Reading side-chain changes in a minibinder

The target is a plasmid stabilization system protein from Methanomicrobia. Its site for this 92-residue minibinder spans several strands and the helices beside them.

Target sequence: MTYRVLIGIKASKFLSTLTDNSQRRIKNKCKVLVEDPYPGQGGDKKLIERGRKSAYRLHVARSYTVFYRINENDKEVKILKITTIEQAHKLYGRLDL

Starting binder: QKEKDNKEIEKGNEFVDINDSEEQLEAFRASAGRYILKNRLLALVAYNAMKKLGEGEEAMDKIDIILFDAFIEAEQKSDEEIEEMIEEYKKQ

Predicted structure:
Amino acid sequence: MTYRVLIGIKASKFLSTLTDNSQRRIKNKCKVLVEDPYPGQGGDKKLIERGRKSAYRLHVARSYTVFYRINENDKEVKILKITTIEQAHKLYGRLDL
Amino acid sequence: QKEKDNKEIEKGNEFVDINDSEEQLEAFRASAGRYILKNRLLALVAYNAMKKLGEGEEAMDKIDIILFDAFIEAEQKSDEEIEEMIEEYKKQ
Repeated sequence: MTYRVLIGIKASKFLSTLTDNSQRRIKNKCKVLVEDPYPGQGGDKKLIERGRKSAYRLHVARSYTVFYRINENDKEVKILKITTIEQAHKLYGRLDL
Repeated sequence: QKEKDNKEIEKGNEFVDINDSEEQLEAFRASAGRYILKNRLLALVAYNAMKKLGEGEEAMDKIDIILFDAFIEAEQKSDEEIEEMIEEYKKQ
């Protein structure tokens, strides 16, 4: 009924670069994956299929996207990558391009 | 074939419980090497995509696909190749 949420080494590294508050927001949102990692109402979870590759994504507000996979046999959710959209504005809006 | 391609994405990656203590997570991350460069690439990809597509819910879905594709491509590139991609995206 519940899933164990695992985080990959690359995603963990990214998470560690964020403020404590942002880390808590992401971890708290990922708690929904413990009870139900599959898409449903709300639209925060979706399956992305690109040719022969796929992953689920979870939106954390409008700030982060978490890409993950589900191992139903072992009841595990594996977080593959965390990306940012709104921090991209702050980071690259300051770059001298 | 899809299952094989999907397993390739996870190959060479290690996983730990996201709720482990910060001390355990720090030890885990110490084995990680340098993944900061790939994070910078994806942030730049996200920034460029958002400038082109906007910020609405429909745009976010398209940006997710772009980021997924970029994530997969970056996993198959050397650090030198990633640096070249970053410099190319900066010129846009």

All structures and binding outcomes here are computed, not measured. Each design is compared with the reference, the best binder so far, initially the starting one. Mutations are always in the binder, and abbreviated residues such as Lys10 are the target's unless marked otherwise.

Are asparagine 6 to valine, isoleucine 18 to valine and serine 31 to leucine likely to make the binder stickier? The asparagine hydrogen-bonds to Arg69, the isoleucine rests against Val5, Ile7 and Lys27, and the serine grazes Ile9.

Result: No, it is predicted to be less sticky. No reliable bound structure emerges, so the cause stays open.

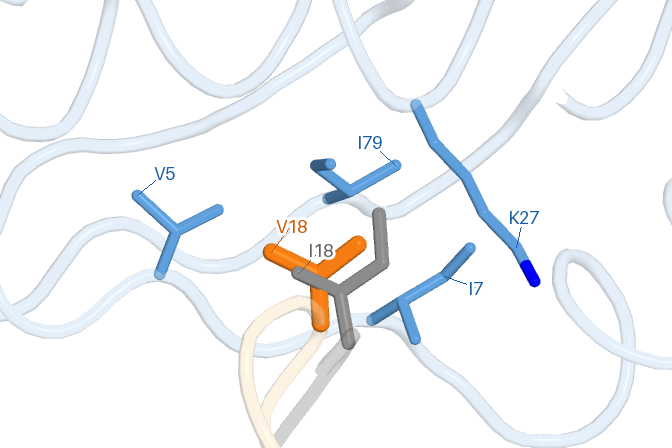
Isoleucine 18 to valine near Val5, Ile7 and Lys27, with the old side chain gray, the new one orange and target residues blue. Only one of the repeated predictions is pictured each time, with dashes for its possible hydrogen bonds; the text counts only contacts that most of the models share.

How does binding shift, if at all, with asparagine 6 to tyrosine, aspartate 64 to tryptophan and glutamate 75 to aspartate? The asparagine meets Arg69. On the binder's second helix, aspartate 64 salt-bridges Arg57 and hydrogen-bonds to His59 and Thr65, while the glutamate pairs with Lys10.

Result: Predicted binding shifts sharply downward, and the binder's placement is uncertain. A bulky ring may disrupt the aspartate's polar network, though the other mutations could contribute.

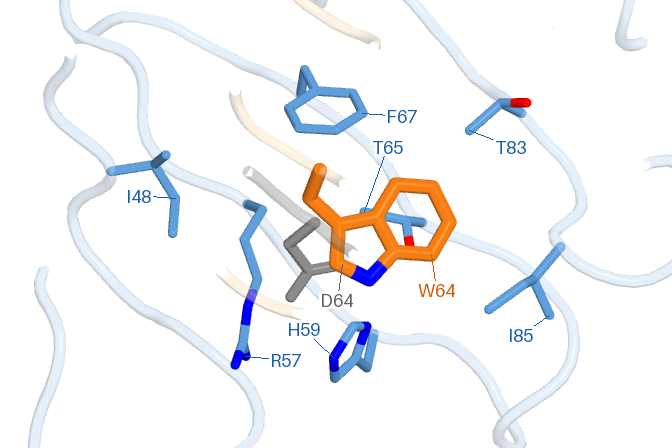
Aspartate 64 to tryptophan near Arg57, His59 and Thr65.

Does leucine 44 to asparagine give the target a stronger partner? This first-helix leucine leans on Tyr92.

Result: No, an equivalent one is predicted. The asparagine makes no lasting contact, which suggests the leucine adds little.

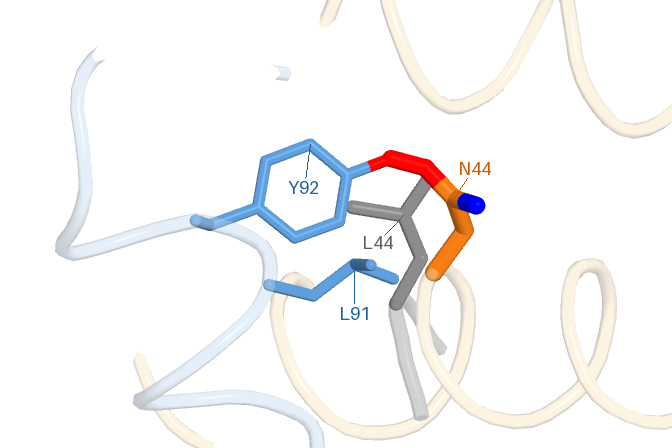
Leucine 44 to asparagine near Leu91 and Tyr92.

Does glutamate 55 to aspartate undermine the reference? This loop residue hydrogen-bonds to Arg62 through its backbone.

Result: No, modelled binding keeps pace. The aspartate adds a salt bridge to Arg62 but sits near Glu86, so attraction and repulsion may cancel.

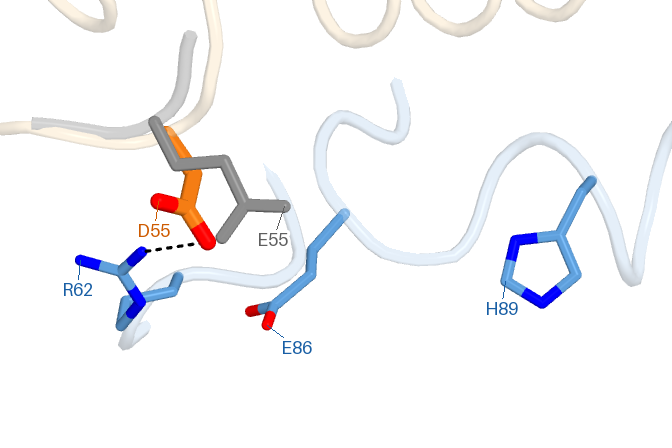
Glutamate 55 to aspartate near Arg62, Glu86 and His89.

Are aspartate 17 to serine and glutamate 75 to aspartate likely to make the binder stickier? The original acids, on the strand and second helix, pair with Arg4 and Lys10 respectively.

Result: No, it is expected to be less sticky. Weaker charge pairing is plausible, but there is no dependable structure to check.

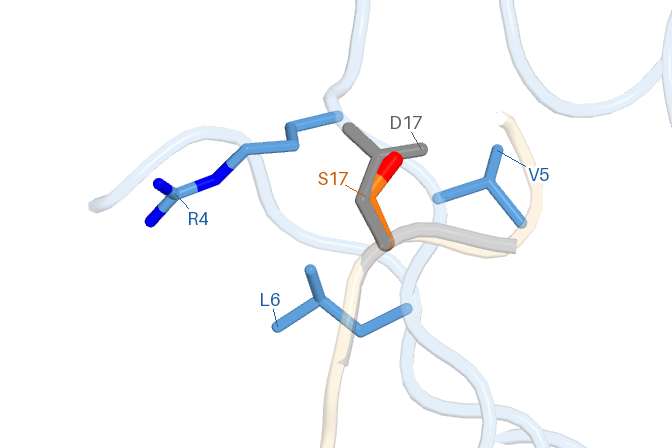
Aspartate 17 to serine near Arg4, Val5 and Leu6.

How does binding shift with valine 16 to leucine, aspartate 17 to glutamine and aspartate 69 to tryptophan? The valine pairs backbones with Ile7, and the aspartates salt-bridge Arg4 and Arg50.

Result: Computed binding shifts far downward. Removing both acids may cost attraction to these arginines, although the complex is too uncertain to confirm it.

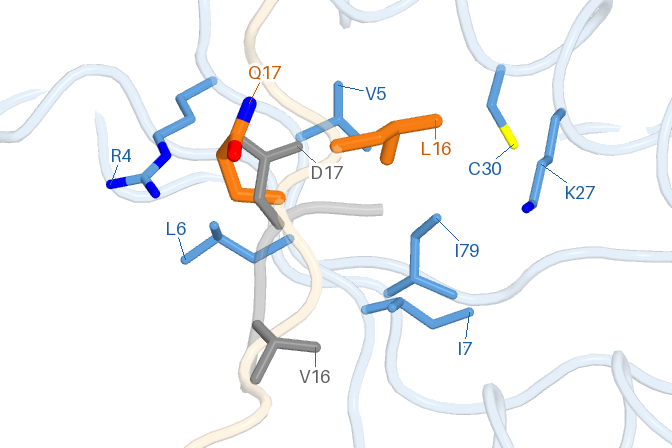
Valine 16 to leucine and aspartate 17 to glutamine, overlaid on the reference pose near Arg4 and Ile7.

Do alanine 43 to glutamate, isoleucine 65 to glutamine and glutamate 75 to isoleucine make a stronger partner? These helical positions meet Tyr92, Arg50 and Lys10 respectively.

Result: No, the prediction is an equivalent one. The new glutamate also reaches Thr84, and the glutamine hydrogen-bonds to the Glu49 backbone. The Lys10 salt bridge disappears, so it is probably either dispensable or compensated.

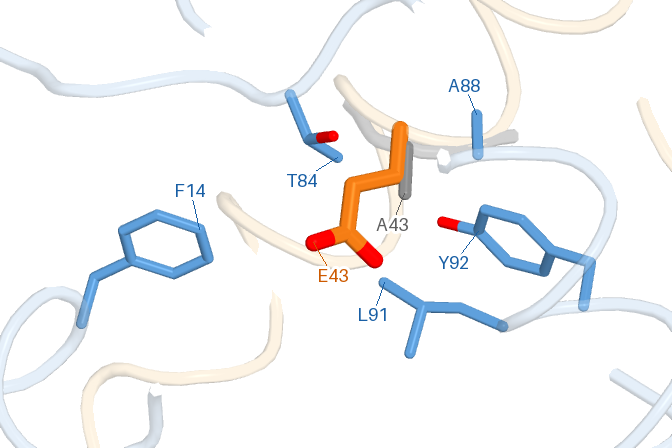
Alanine 43 to glutamate near Thr84 and Tyr92.

Does tyrosine 35 to glutamate undermine what the reference does well? The first-helix tyrosine lies against Lys10.

Result: No, it builds on it with a large predicted gain, and this design becomes the reference. The glutamate touches both Lys10 and Lys13, while binder Asn13 gains contacts with Gly8 and Lys10. An acid probably suits this lysine-rich patch better than an aromatic ring.

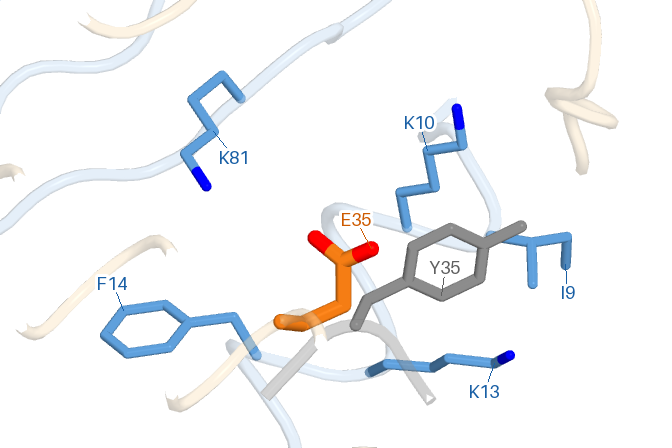
Tyrosine 35 to glutamate near Lys10, Lys13 and Lys81.

Are asparagine 13 to glutamate and phenylalanine 15 to tyrosine likely to add stickiness? The loop asparagine hydrogen-bonds to the backbone of Ile9 and Lys10. The strand phenylalanine covers Leu6 through Gly8, Lys78 and Leu80.

Result: No, predicted binding is about unchanged. Both replacements preserve their predecessors' contacts, which likely explains the tie.

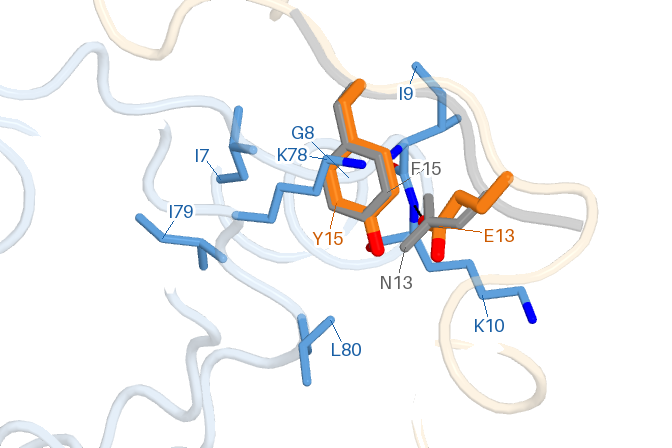
Phenylalanine 15 to tyrosine and asparagine 13 to glutamate near Gly8, Lys10 and Leu80.

Does binding shift with glutamate 3 to aspartate and lysine 90 to valine? Near opposite ends of the binder, the glutamate brushes Arg69 and the lysine touches Leu97.

Result: It doesn't shift appreciably in the prediction. Neither replacement holds a contact, suggesting both positions are peripheral.

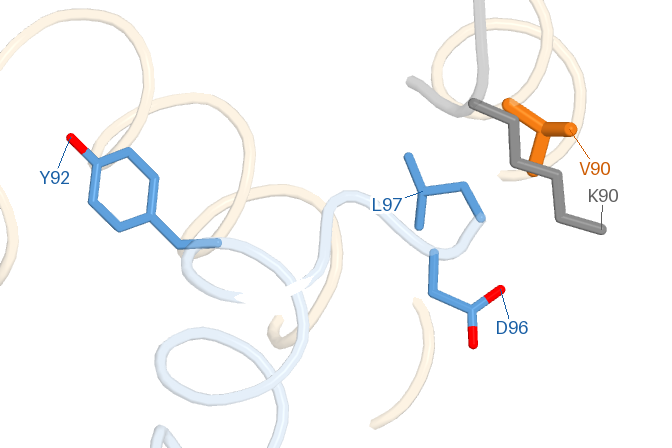
Lysine 90 to valine near Tyr92, Asp96 and Leu97.

Does alanine 32 to glutamine give the target a stronger partner? In the reference, this first-helix alanine sits against Lys13.

Result: No, a much weaker one is predicted. The glutamate finds no stable contact, and binder residues 25, 28 and 29 lose contacts with Ser12 or Ser16. The longer side chain probably keeps the helix from settling close.

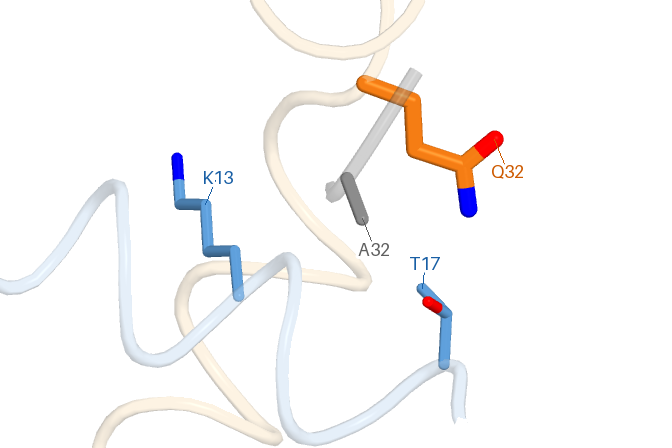
Alanine 32 to glutamine near Lys13 and Thr17.

Do leucine 25 to methionine and phenylalanine 28 to arginine undermine the reference? On that same helix, the leucine touches Ser16, and the ring meets Ile9, Ser12 and Lys13.

Result: No, modelled binding improves, and both mutations enter the reference. The methionine also reaches Leu15, and the arginine hydrogen-bonds to Ser12. Either could help, and this design does not separate them.

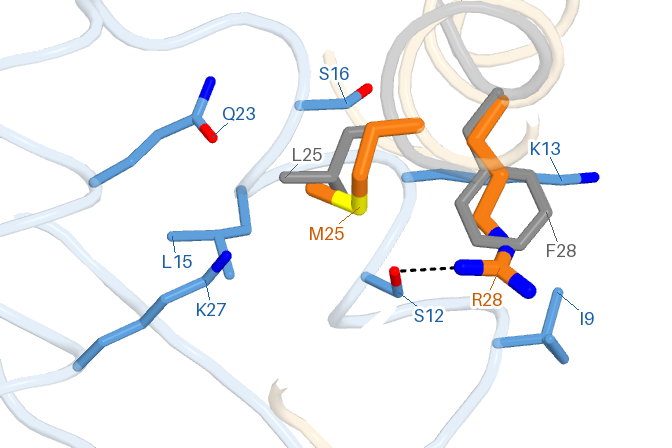
Phenylalanine 28 to arginine and leucine 25 to methionine near Ser12, Leu15 and Ser16.

Is phenylalanine 68 to valine likely to make the binder stickier? This second-helix ring nestles among Ile48, Arg50, Lys53, Ser54, Ala55 and Phe67.

Result: No, it is predicted to be far less sticky. Valine reaches only Ile48 and Phe67, probably leaving the pocket underfilled.

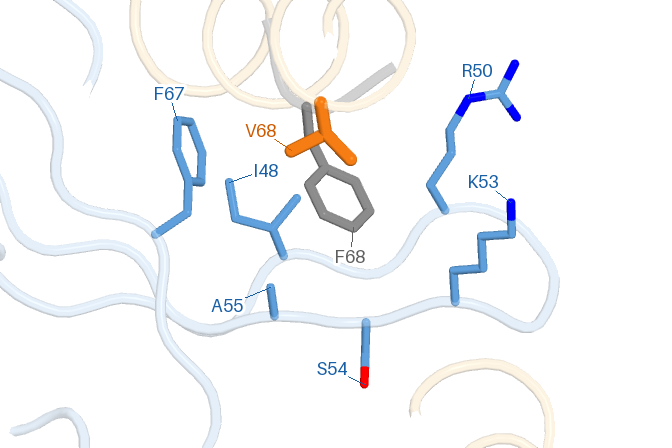
Phenylalanine 68 to valine near Ile48, Ala55 and Phe67.

How does binding shift with glutamate 14 to glycine and valine 16 to phenylalanine? Their backbones pair with Ile9 and Ile7 respectively, and both residues rest against Ile9.

Result: Computed binding shifts downward. The backbone bonds survive, but glycine loses the packing against Ile9, and binder Phe15 and Met25 lose contacts too. Added flexibility or crowding by the ring could be responsible.

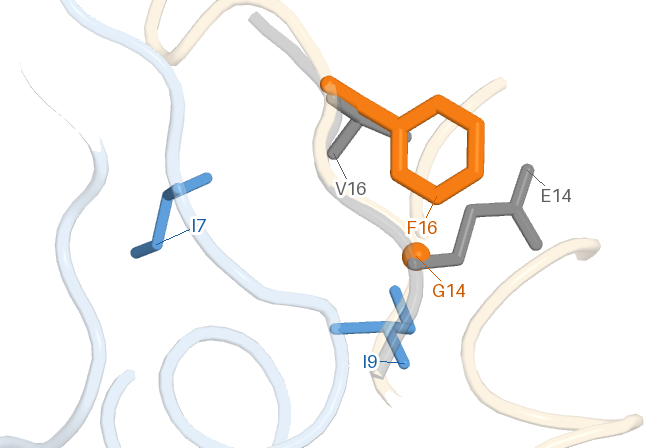
Valine 16 to phenylalanine and glutamate 14 to glycine near Ile7 and Ile9.

Do lysine 7 to aspartate, asparagine 13 to glutamate and aspartate 20 to leucine make a stronger partner? Among these loop residues, the lysine grazes Arg69, the asparagine meets Gly8 through Lys10, and aspartate 20 has no regular partner.

Result: Yes, a stronger one is predicted, and all three join the reference. The new aspartate salt-bridges Lys53 and Arg69, the glutamate keeps the old contacts, and the leucine skims Ile7 and Ser12. The charge reversal is a plausible contributor, but it is not tested alone.

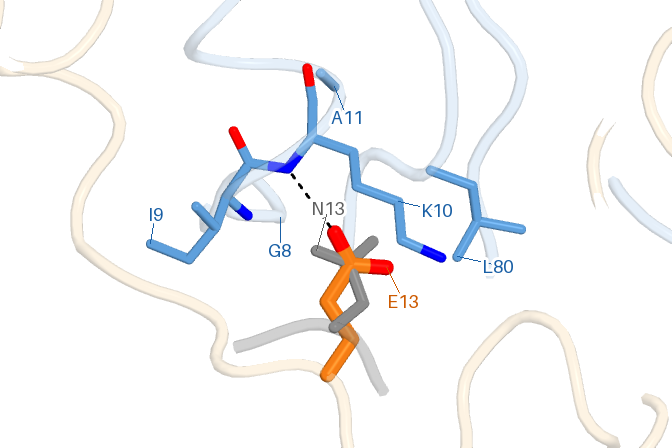
Asparagine 13 to glutamate near Gly8, Ile9 and Lys10.

Does arginine 28 to phenylalanine undermine the reference? The arginine lies along Ile9, Ser12 and Lys13 and hydrogen-bonds to Ser12.

Result: No, predicted binding keeps pace. The ring covers the same residues without the hydrogen bond. Packing seems sufficient here, hinting that binder Met25 matters more to the earlier paired gain.

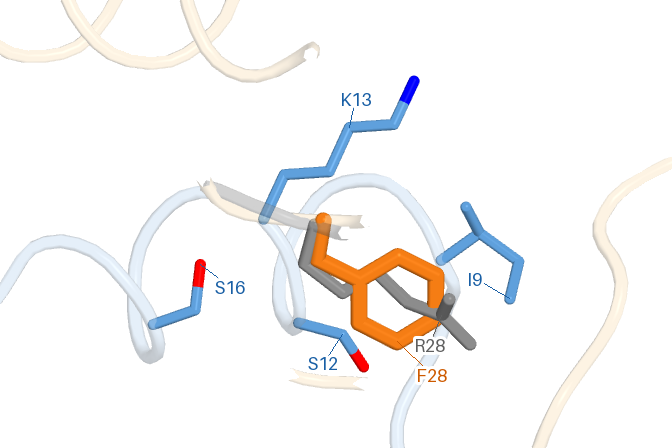
Arginine 28 to phenylalanine near Ile9, Ser12 and Lys13.

Are serine 31 to threonine, leucine 42 to alanine and phenylalanine 68 to tyrosine likely to add stickiness? The serine brushes Lys13, the leucine touches Thr83, and the ring fills the pocket by Ile48.

Result: No, less stickiness is predicted. The threonine hydrogen-bonds to Lys13 and the tyrosine to Arg69 and the Ser54 backbone, while the alanine hardly reaches Thr83. Lost packing or the cost of burying a hydroxyl may outweigh the new bonds.

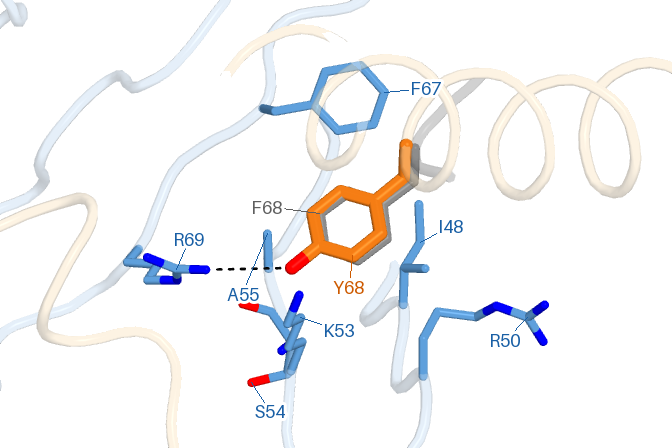
Phenylalanine 68 to tyrosine near Ile48, Ser54 and Arg69.

How does binding shift with glutamine 1 to asparagine, arginine 29 to serine and glutamate 55 to aspartate? The glutamine skims Tyr38 and Ile70, the first-helix arginine hydrogen-bonds with Ser16, and the glutamate pairs with Arg62.

Result: Modelled binding shifts downward. The aspartate keeps Arg62 and adds His89 and Tyr92, but the asparagine and serine hold no contacts, and binder Met25 leaves Leu15 and Ser16. Since the mutation at 55 is neutral alone in an earlier design, a loosened first helix seems the likelier cause.

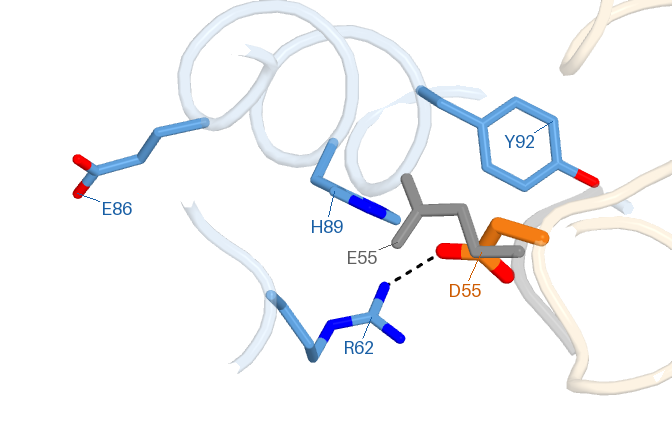
Glutamate 55 to aspartate near Arg62, His89 and Tyr92.

The best design overall carries lysine 7 to aspartate, asparagine 13 to glutamate, aspartate 20 to leucine, leucine 25 to methionine, phenylalanine 28 to arginine and tyrosine 35 to glutamate. It is predicted to bind far better than the start, with a confidently modelled interface.

Final binder: QKEKDNDEIEKGEEFVDINLSEEQMEARRASAGREILKNRLLALVAYNAMKKLGEGEEAMDKIDIILFDAFIEAEQKSDEEIEEMIEEYKKQ

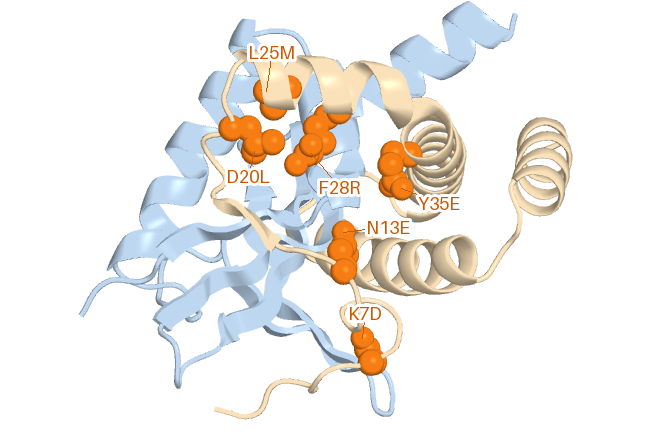
The final complex, with the target pale blue, the binder pale orange and side chains that differ from the start as orange spheres.

The predictions favor acids facing this target's lysines and arginines. The clearest case is binder Glu35, beside Lys10, Lys13 and Lys81. Combined mutations also lend support to binder Asp7 by Lys53 and Arg69, binder Asp64 by Arg57, and binder Asp69 by Arg50.

They also favor a close fit: phenylalanine at binder position 68, a small alanine at 32, long side chains at 25 and 29 reaching Ser16, and backbone pairing along 14 to 18. Binder positions 28, 44 and 55 tolerate the single swaps tried. The predictions argue most clearly against shrinking 68 or enlarging 32 and, less certainly, against replacing the second helix's interface aspartates with bulky rings.